# Editing a minibinder against TrpR YerC/YecD

The target was TrpR YerC/YecD from Candidatus Borkfalkia.

Target sequence: MKESDKMLDILYATILNCKTKEDAAALLADLCTYQEIEQMAQRAAAAKLLSEGKTYAEIIEQTGISSATLSRVSKELHRGHGGYARCLPGDEGGA

Starting binder sequence: SELISFEEFLQLLEEDLLDDDGDDWPQLTHKDISEIFDIFENNENGNGDEIGEEEYQKARDLAKKLLRRRREQQ

Structure prediction before any mutation:
């Protein structure tokens, strides 16, 4: 295993140790700038709204996401890495 | 021939539909766009997640028809 893979494994294990919203909030605050957190929150919210069948216009209005960033979120949701599909809240049971 | 990715498809639709409509970026959903793209992607480019330029023109025309139909129903 390469050294960079070991660092990624530490990151993934650290994320998996978050058990509460408070844990996640504290970890992200330690790892990221506040702008980075806001951007990630915007992308996650947009992905959730896309999965709920909102139009692109509605999502831009509700989240302030740019159309270019929304296109990238949409691409990842369509045929990306599966992170949104597996990890977004309420996705598996509500559809 | 040039191939158009899903992300490029969205960007081209935004430009083409605004030019045609004069309205804000479209009343399409992710489901609408995914279904339209997949129709043409499954013909010859099914493994690549891409469509050709001719297929884009057909997909764009289908998206325009969908938008007009929804406006007429409101």

All structures and outcomes were computed predictions, not laboratory measurements.

## Design 1: Glu7Ala/Glu41Arg

In silico, the affinity of Glu7Ala/Glu41Arg declined relative to the starting binder, which remained the parent, the best design so far. In the binder's first helix, Glu7 had rested against target Ser71, Arg72 and Lys75; in its second, Glu41 had formed a salt bridge with target Arg79. The variant could not be placed reliably, and the effects of shortening one side chain and reversing the other's charge were not separated.

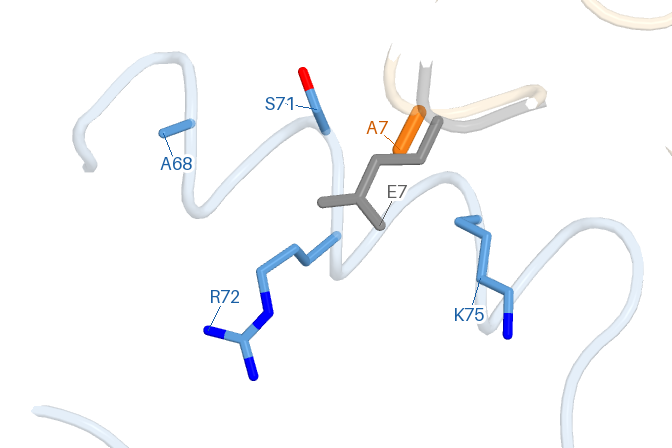
Glu7Ala, with the old side chain gray, the new one orange, and target Ala68, Ser71, Arg72 and Lys75 blue. These views use one predicted model apiece and draw its polar contacts as dashes; a bond that most other predictions lack is treated as absent in the text.

## Design 2: Leu10Met/Glu14His

With Leu10Met/Glu14His, predicted affinity decreased relative to the parent. In the first helix, Leu10 had touched target Tyr56 and Ser71, while Glu14 hydrogen-bonded to target Ser67. No dependable complex emerged. Flexible methionine may have fitted less snugly, or histidine may have missed the hydrogen bond.

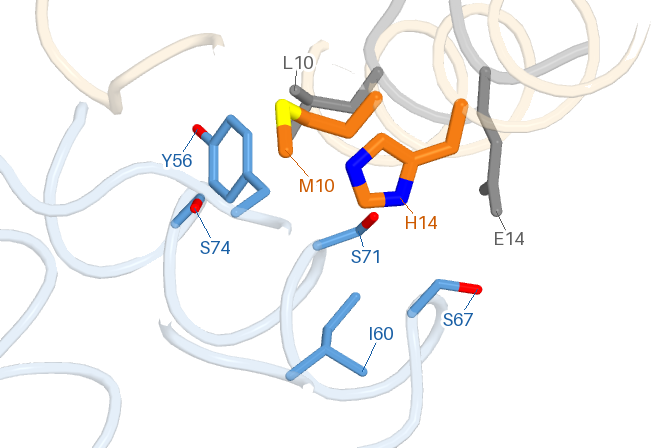
Leu10Met/Glu14His near target Tyr56, Ser67 and Ser71.

## Design 3: His30Phe/Ile33Leu

His30Phe/Ile33Leu rendered the modelled binder stickier toward the target, and both second-helix edits were carried forward. Phe30 kept histidine's contacts with target Leu50, Ser74, Leu77 and His78 but gave up the hydrogen bond to Ser74. Leu33, like isoleucine, lay against target Tyr56, while binder Phe6 lost contact with target Lys75. A nonpolar ring plausibly suited the two target leucines better, although Leu33 may also have contributed.

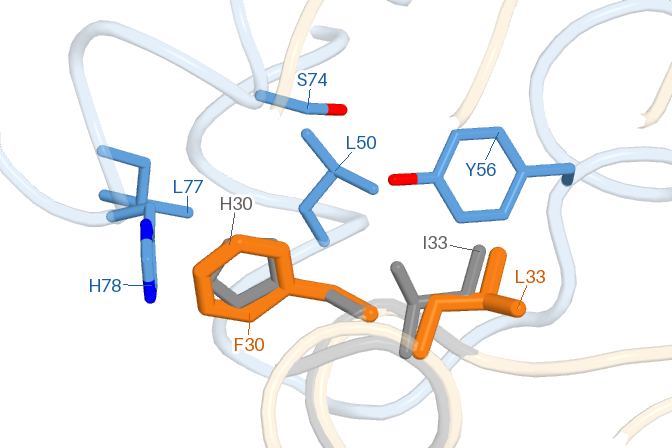
His30Phe/Ile33Leu among target Leu50, Tyr56, Ser74, Leu77 and His78.

## Design 4: Glu14Val/Asp49Val

Glu14Val/Asp49Val sharply reduced computed target engagement and was discarded. Binder Glu14 had hydrogen-bonded to target Ser67, and loop residue Asp49 had paired with target Arg79. Valine's side chain can make neither polar interaction, a possible explanation, though the variant's position on the target was uncertain.

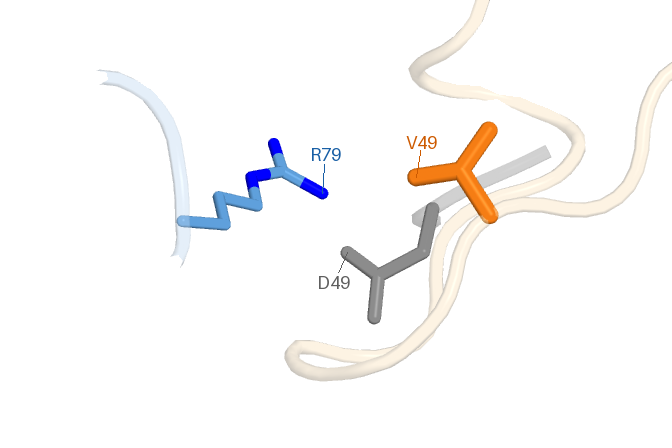
Asp49Val near target Arg79, with the variant laid onto the parent's pose.

## Design 5: Pro26Val

Pro26Val was predicted to make a far looser binder, so the parent stood. In the binder's loop, Pro26 had nestled against target Tyr56 and Ala57 and bonded to both, backbone to backbone. No convincing arrangement was found with valine, whose branched side chain may have hindered that close approach.

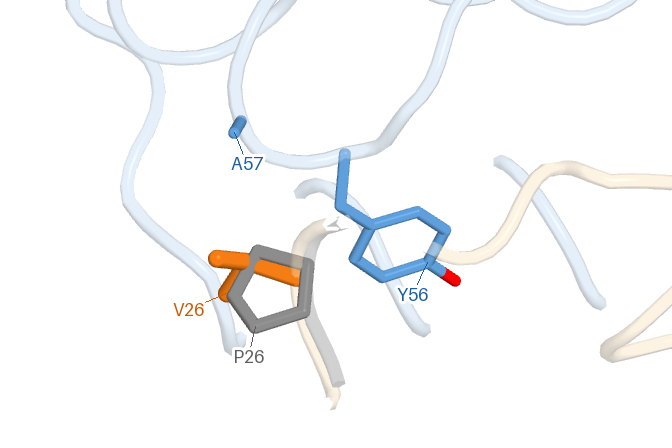
Pro26Val beside target Tyr56 and Ala57.

## Design 6: Glu7Trp/Gly48Glu

Glu7Trp/Gly48Glu was a large downgrade to predicted binding and was dropped. Binder Glu7 had touched target Ser71, Arg72 and Lys75, forming a salt bridge with Arg72; the loop backbone at Gly48 had hydrogen-bonded to target Arg79. The complex became uncertain, perhaps through added bulk at position 7 or lost flexibility at 48.

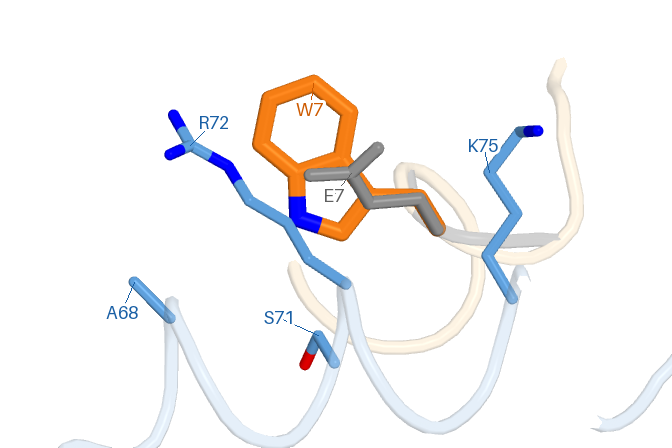
Glu7Trp near target Ala68, Ser71, Arg72 and Lys75.

## Design 7: Pro26Gly

In silico, the Pro26Gly variant's affinity improved, making it the new parent. Glycine gave up proline's packing but kept the backbone hydrogen bonds with target Tyr56 and Ala57 and added one to target Thr55. Elsewhere, binder Phe6 regained target Lys75, and binder Glu7 lost its salt bridge to target Arg72. Glycine's flexibility and lack of a side chain probably let the loop settle into better bonding geometry.

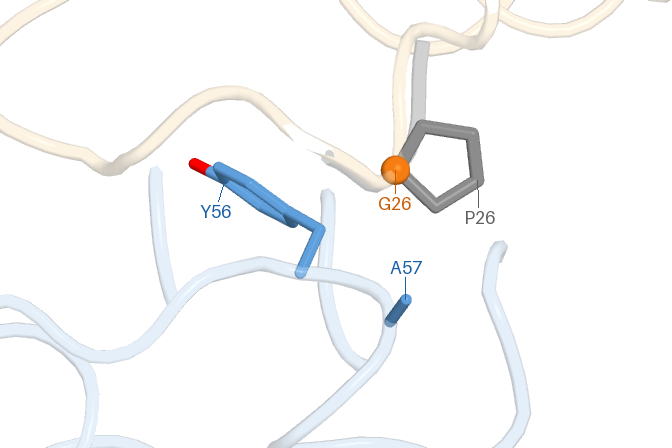
Pro26Gly beside target Tyr56 and Ala57.

## Design 8: Gly26Glu/Gly48Tyr

With Gly26Glu/Gly48Tyr, computed affinity decreased steeply, and the parent was retained. Both loop glycines had bonded through their backbones, Gly26 to target Thr55, Tyr56 and Ala57, and Gly48 to target Arg79. Adding side chains may have distorted either loop, but no trustworthy structure showed which.

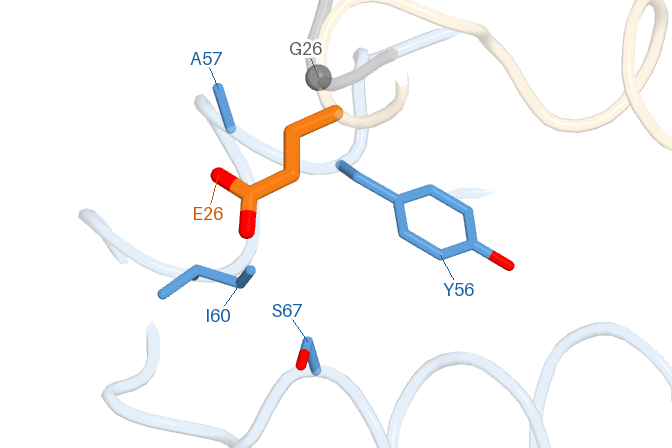
Gly26Glu near target Tyr56, Ala57, Ile60 and Ser67.

## Design 9: Gln11Tyr/Asp49Trp

Gln11Tyr/Asp49Trp left the modelled binder much less sticky and was set aside. Gln11, in the first helix, had only grazed target Ser71, and binder Asp49 now only brushed target Arg79. Such faint contacts did not explain so large a loss, and the variant's placement was unresolved.

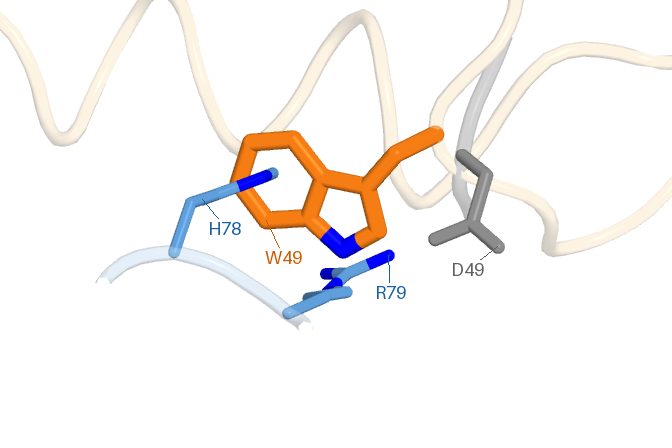
Asp49Trp near target His78 and Arg79, with the variant superimposed on the parent's pose.

## Design 10: Leu28Val

Leu28Val greatly reduced predicted target engagement, so leucine stayed. This loop residue had shared a backbone hydrogen bond with target Tyr56. Valine branches closer to the backbone and might have changed the loop's preferred shape, although the prediction was too uncertain to show this.

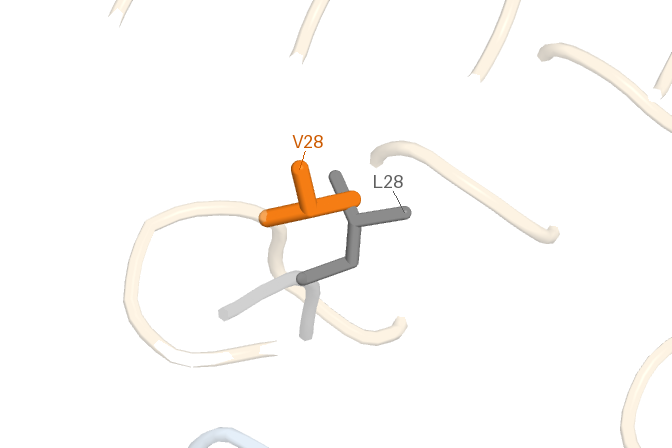
Leu28Val, with no target residue close enough to be drawn.

## Design 11: Glu14Pro/Leu33His

Glu14Pro/Leu33His gave a far looser binder in the prediction and was rejected. Binder Glu14 had bonded to target Ser67, and Leu33 had leaned on target Tyr56. No clear binding mode remained. Proline could have disrupted the first helix, while polar histidine could have spoiled a hydrophobic contact.

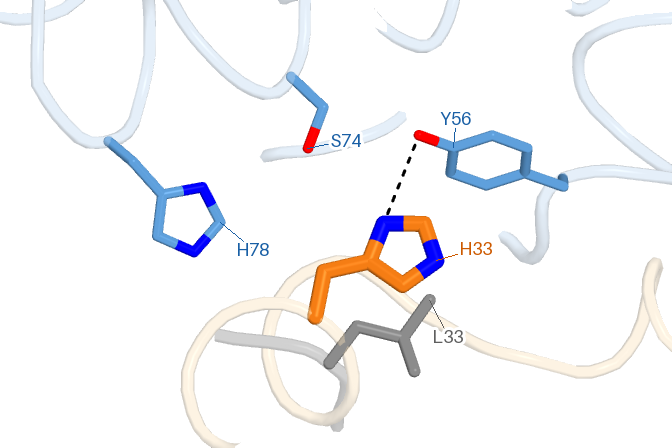
Leu33His near target Tyr56, Ser74 and His78.

## Design 12: Leu10Gln/Trp25Tyr

Leu10Gln/Trp25Tyr amounted to a major downgrade in computed binding and was not kept. Binder Leu10 had met target Tyr56 and Ser71, and loop residue Trp25 had covered target Tyr56, Ile60 and Ser67. Added polarity around Tyr56 may have been unfavorable, though the variant had no reliable placement.

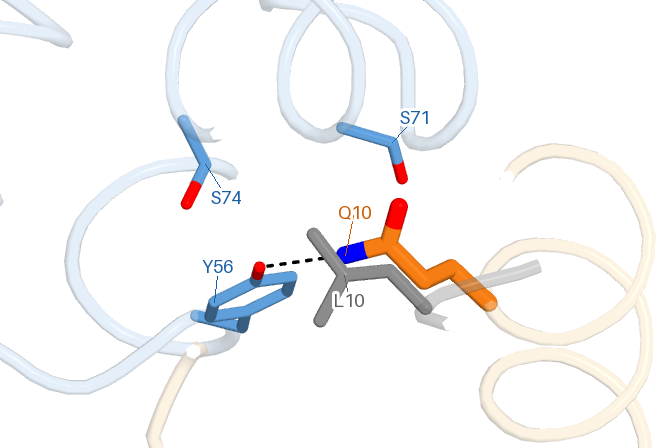
Leu10Gln near target Tyr56, Ser71 and Ser74.

## Design 13: Glu7Trp/Asp38Gln

In silico, the affinity of Glu7Trp/Asp38Gln fell far below that of the parent. Binder Glu7 had lain along target Ser71, Arg72 and Lys75. Asp38, in the second helix, had hydrogen-bonded to target His78 and formed a salt bridge with Arg79, which neutral glutamine cannot do. The complex was poorly defined. This second loss with Trp7 suggested a poor fit, but that edit was never tested alone.

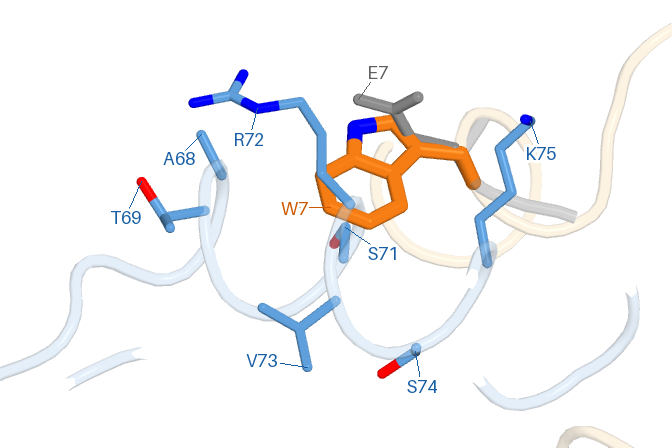
Glu7Trp near target Ser71, Arg72 and Lys75, with the variant laid onto the parent's pose.

## Design 14: Phe6Val/Gln11Thr

With Phe6Val/Gln11Thr, predicted affinity decreased greatly, and neither first-helix edit was kept. Phe6 had spanned target Ser74, Lys75 and His78; valine reached only Lys75. Thr11 lost glutamine's glancing contact with target Ser71. Binder Glu7 and Leu10 also lost packing, while new contacts, including one from binder Ser34 to target His78, evidently did not compensate. Removing the ring may have unseated the helix.

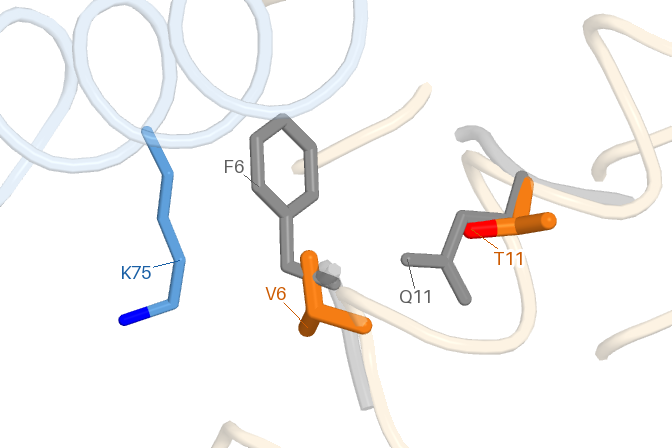
Phe6Val/Gln11Thr with target Lys75, the parent laid onto the variant's pose.

## Design 15: Ser5Asp/Glu44Asp

Ser5Asp/Glu44Asp made the modelled binder stickier, and this variant became the parent. Loop residue Ser5 had lacked a steady partner, whereas Asp5 packed against target Lys75 and formed a salt bridge with it. Second-helix position 44 made no lasting contact before or after. Binder Glu7 and Asp49 regained salt bridges with target Arg72 and Arg79, respectively, while binder Phe6 left Lys75. The new charge pair was the likeliest cause, though it was not isolated.

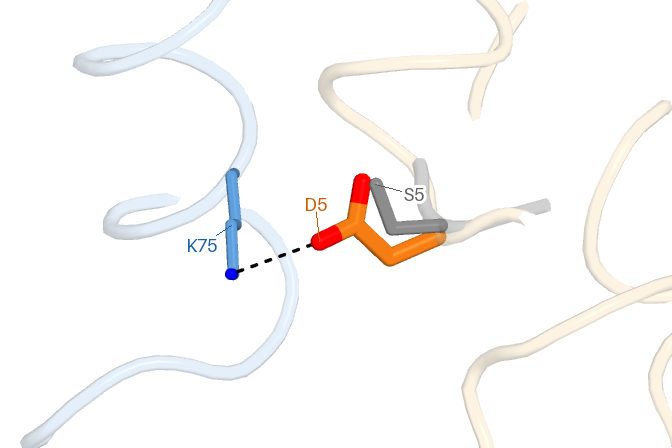
Ser5Asp beside target Lys75.

## Design 16: Gly26Ile/Thr29Phe

Gly26Ile/Thr29Phe severely reduced computed target engagement, leaving the parent unchanged. In the binder's loop, Gly26 had bonded to target Thr55, Tyr56 and Ala57, and Thr29 had touched target Gly53 and Thr55. The variant could not be positioned with confidence. Isoleucine may have obstructed backbone pairing, as suspected for valine, or phenylalanine may have been too bulky.

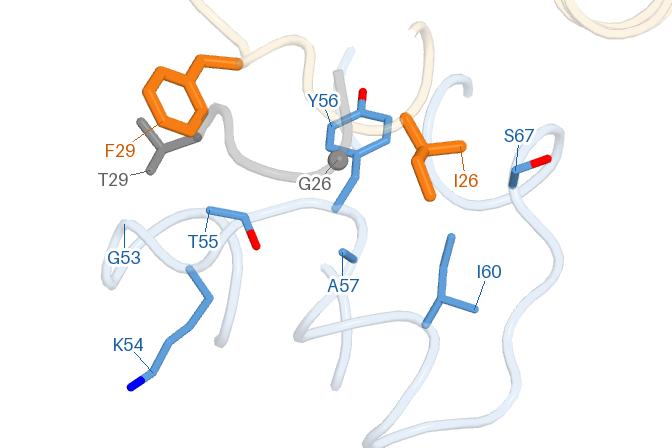
Gly26Ile/Thr29Phe near target Gly53, Thr55, Tyr56 and Ala57.

## Design 17: Phe6Trp/Glu41Asp

Phe6Trp/Glu41Asp was predicted to loosen binding and was not adopted. Trp6 kept phenylalanine's contacts with target Ser74 and His78, reached Lys75 and hydrogen-bonded to Ser74. Asp41 preserved the salt bridge with target Arg79. However, binder Asp5 and Phe30 lost packing against target Lys75 and Ser74, respectively, suggesting that the larger ring gained contacts at its neighbors' expense.

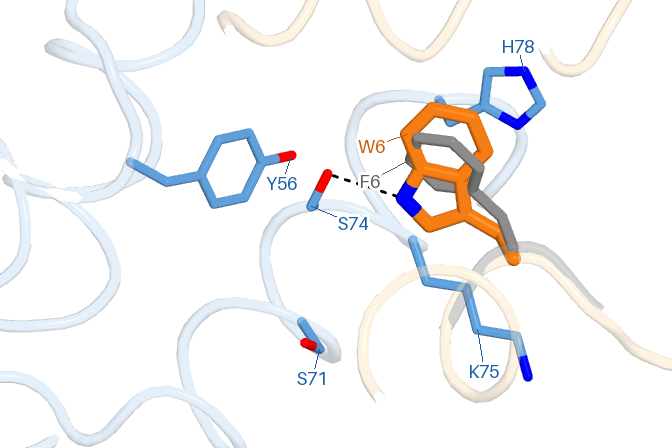
Phe6Trp among target Tyr56, Ser71, Ser74, Lys75 and His78.

## Design 18: Asp19Gln/Trp25Phe/Asn43Glu/Glu50Thr

Asp19Gln/Trp25Phe/Asn43Glu/Glu50Thr was an upgrade to predicted binding, and all four edits were carried forward. Phe25 kept tryptophan's contact with target Tyr56 but not Ser67. Binder positions 19 (first helix) and 50 (loop) still had no steady partner, and 43 (second helix) lost a faint contact with target Arg79. Binder Glu7 lost its salt bridge to target Arg72, and Leu10 its contact with target Tyr56. These changes did not explain the gain.

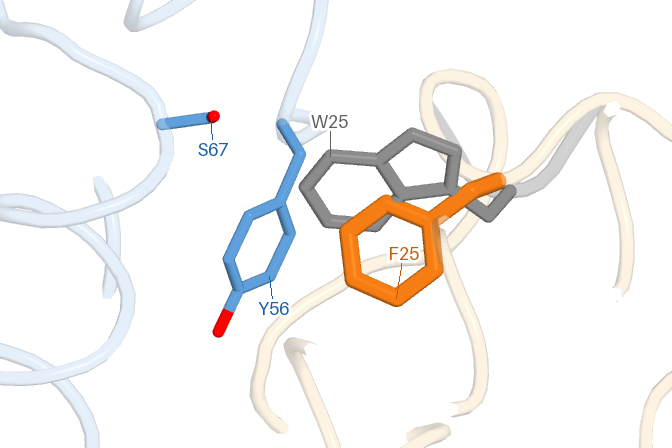
Trp25Phe beside target Tyr56 and Ser67.

## Design 19: Glu41Arg

In silico, the Glu41Arg variant's affinity was on par with the parent, which was retained. Arginine replaced the salt bridge to target Arg79 with packing that brought like charges together. Binder Asp38 lost its salt bridge to Arg79, and Asp49 its packing there. This tolerance suggested that Glu7Ala caused the loss in design 1, although the parents differed.

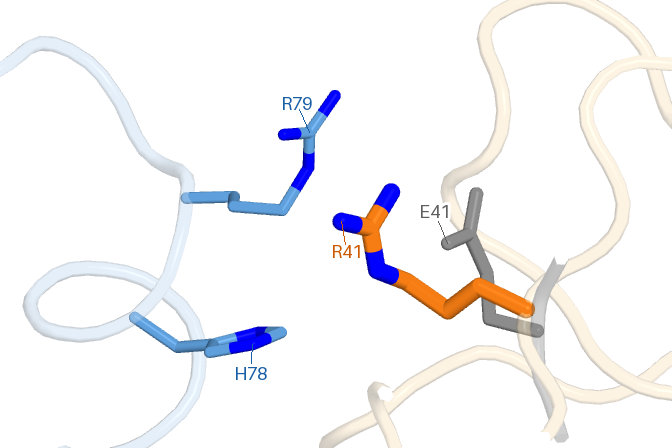
Glu41Arg near target His78 and Arg79.

## The final binder and the target's preferences

Design 18 was best overall, with far stronger predicted binding than the start and a confidently modelled interface. It carried Ser5Asp/Asp19Gln/Trp25Phe/Pro26Gly/His30Phe/Ile33Leu/Asn43Glu/Glu44Asp/Glu50Thr.

Final binder sequence: SELIDFEEFLQLLEEDLLQDDGDDFGQLTFKDLSEIFDIFENEDNGNGDTIGEEEYQKARDLAKKLLRRRREQQ

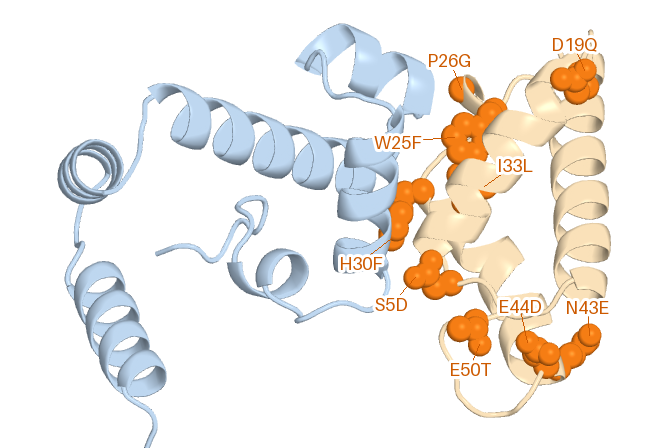
The final complex, with the target pale blue, the binder pale orange and side chains that differ from the start as orange spheres.

The predictions favored a binder loop whose backbone bonded to target Thr55, Tyr56 and Ala57, with glycine at position 26 and leucine at 28. Single edits supported both choices, and valine at either was very costly.

They also favored nonpolar packing, though this evidence came from combined edits: Phe25 and Leu33 on target Tyr56, Leu10 on target Ser71, Phe30 against target Leu50 and Leu77, and Phe6 against target Ser74 and His78. Acidic side chains accompanied this core, with Asp5 at target Lys75, Glu7 beside target Arg72, and Asp38 and Asp49 at target Arg79. The charge of binder Glu41 appeared dispensable.

Changes to avoid, again judging from combined edits, included a smaller or larger side chain at binder position 6, alanine or tryptophan at 7, polar residues at 10 or 33, and replacement of Glu14 or Gly48.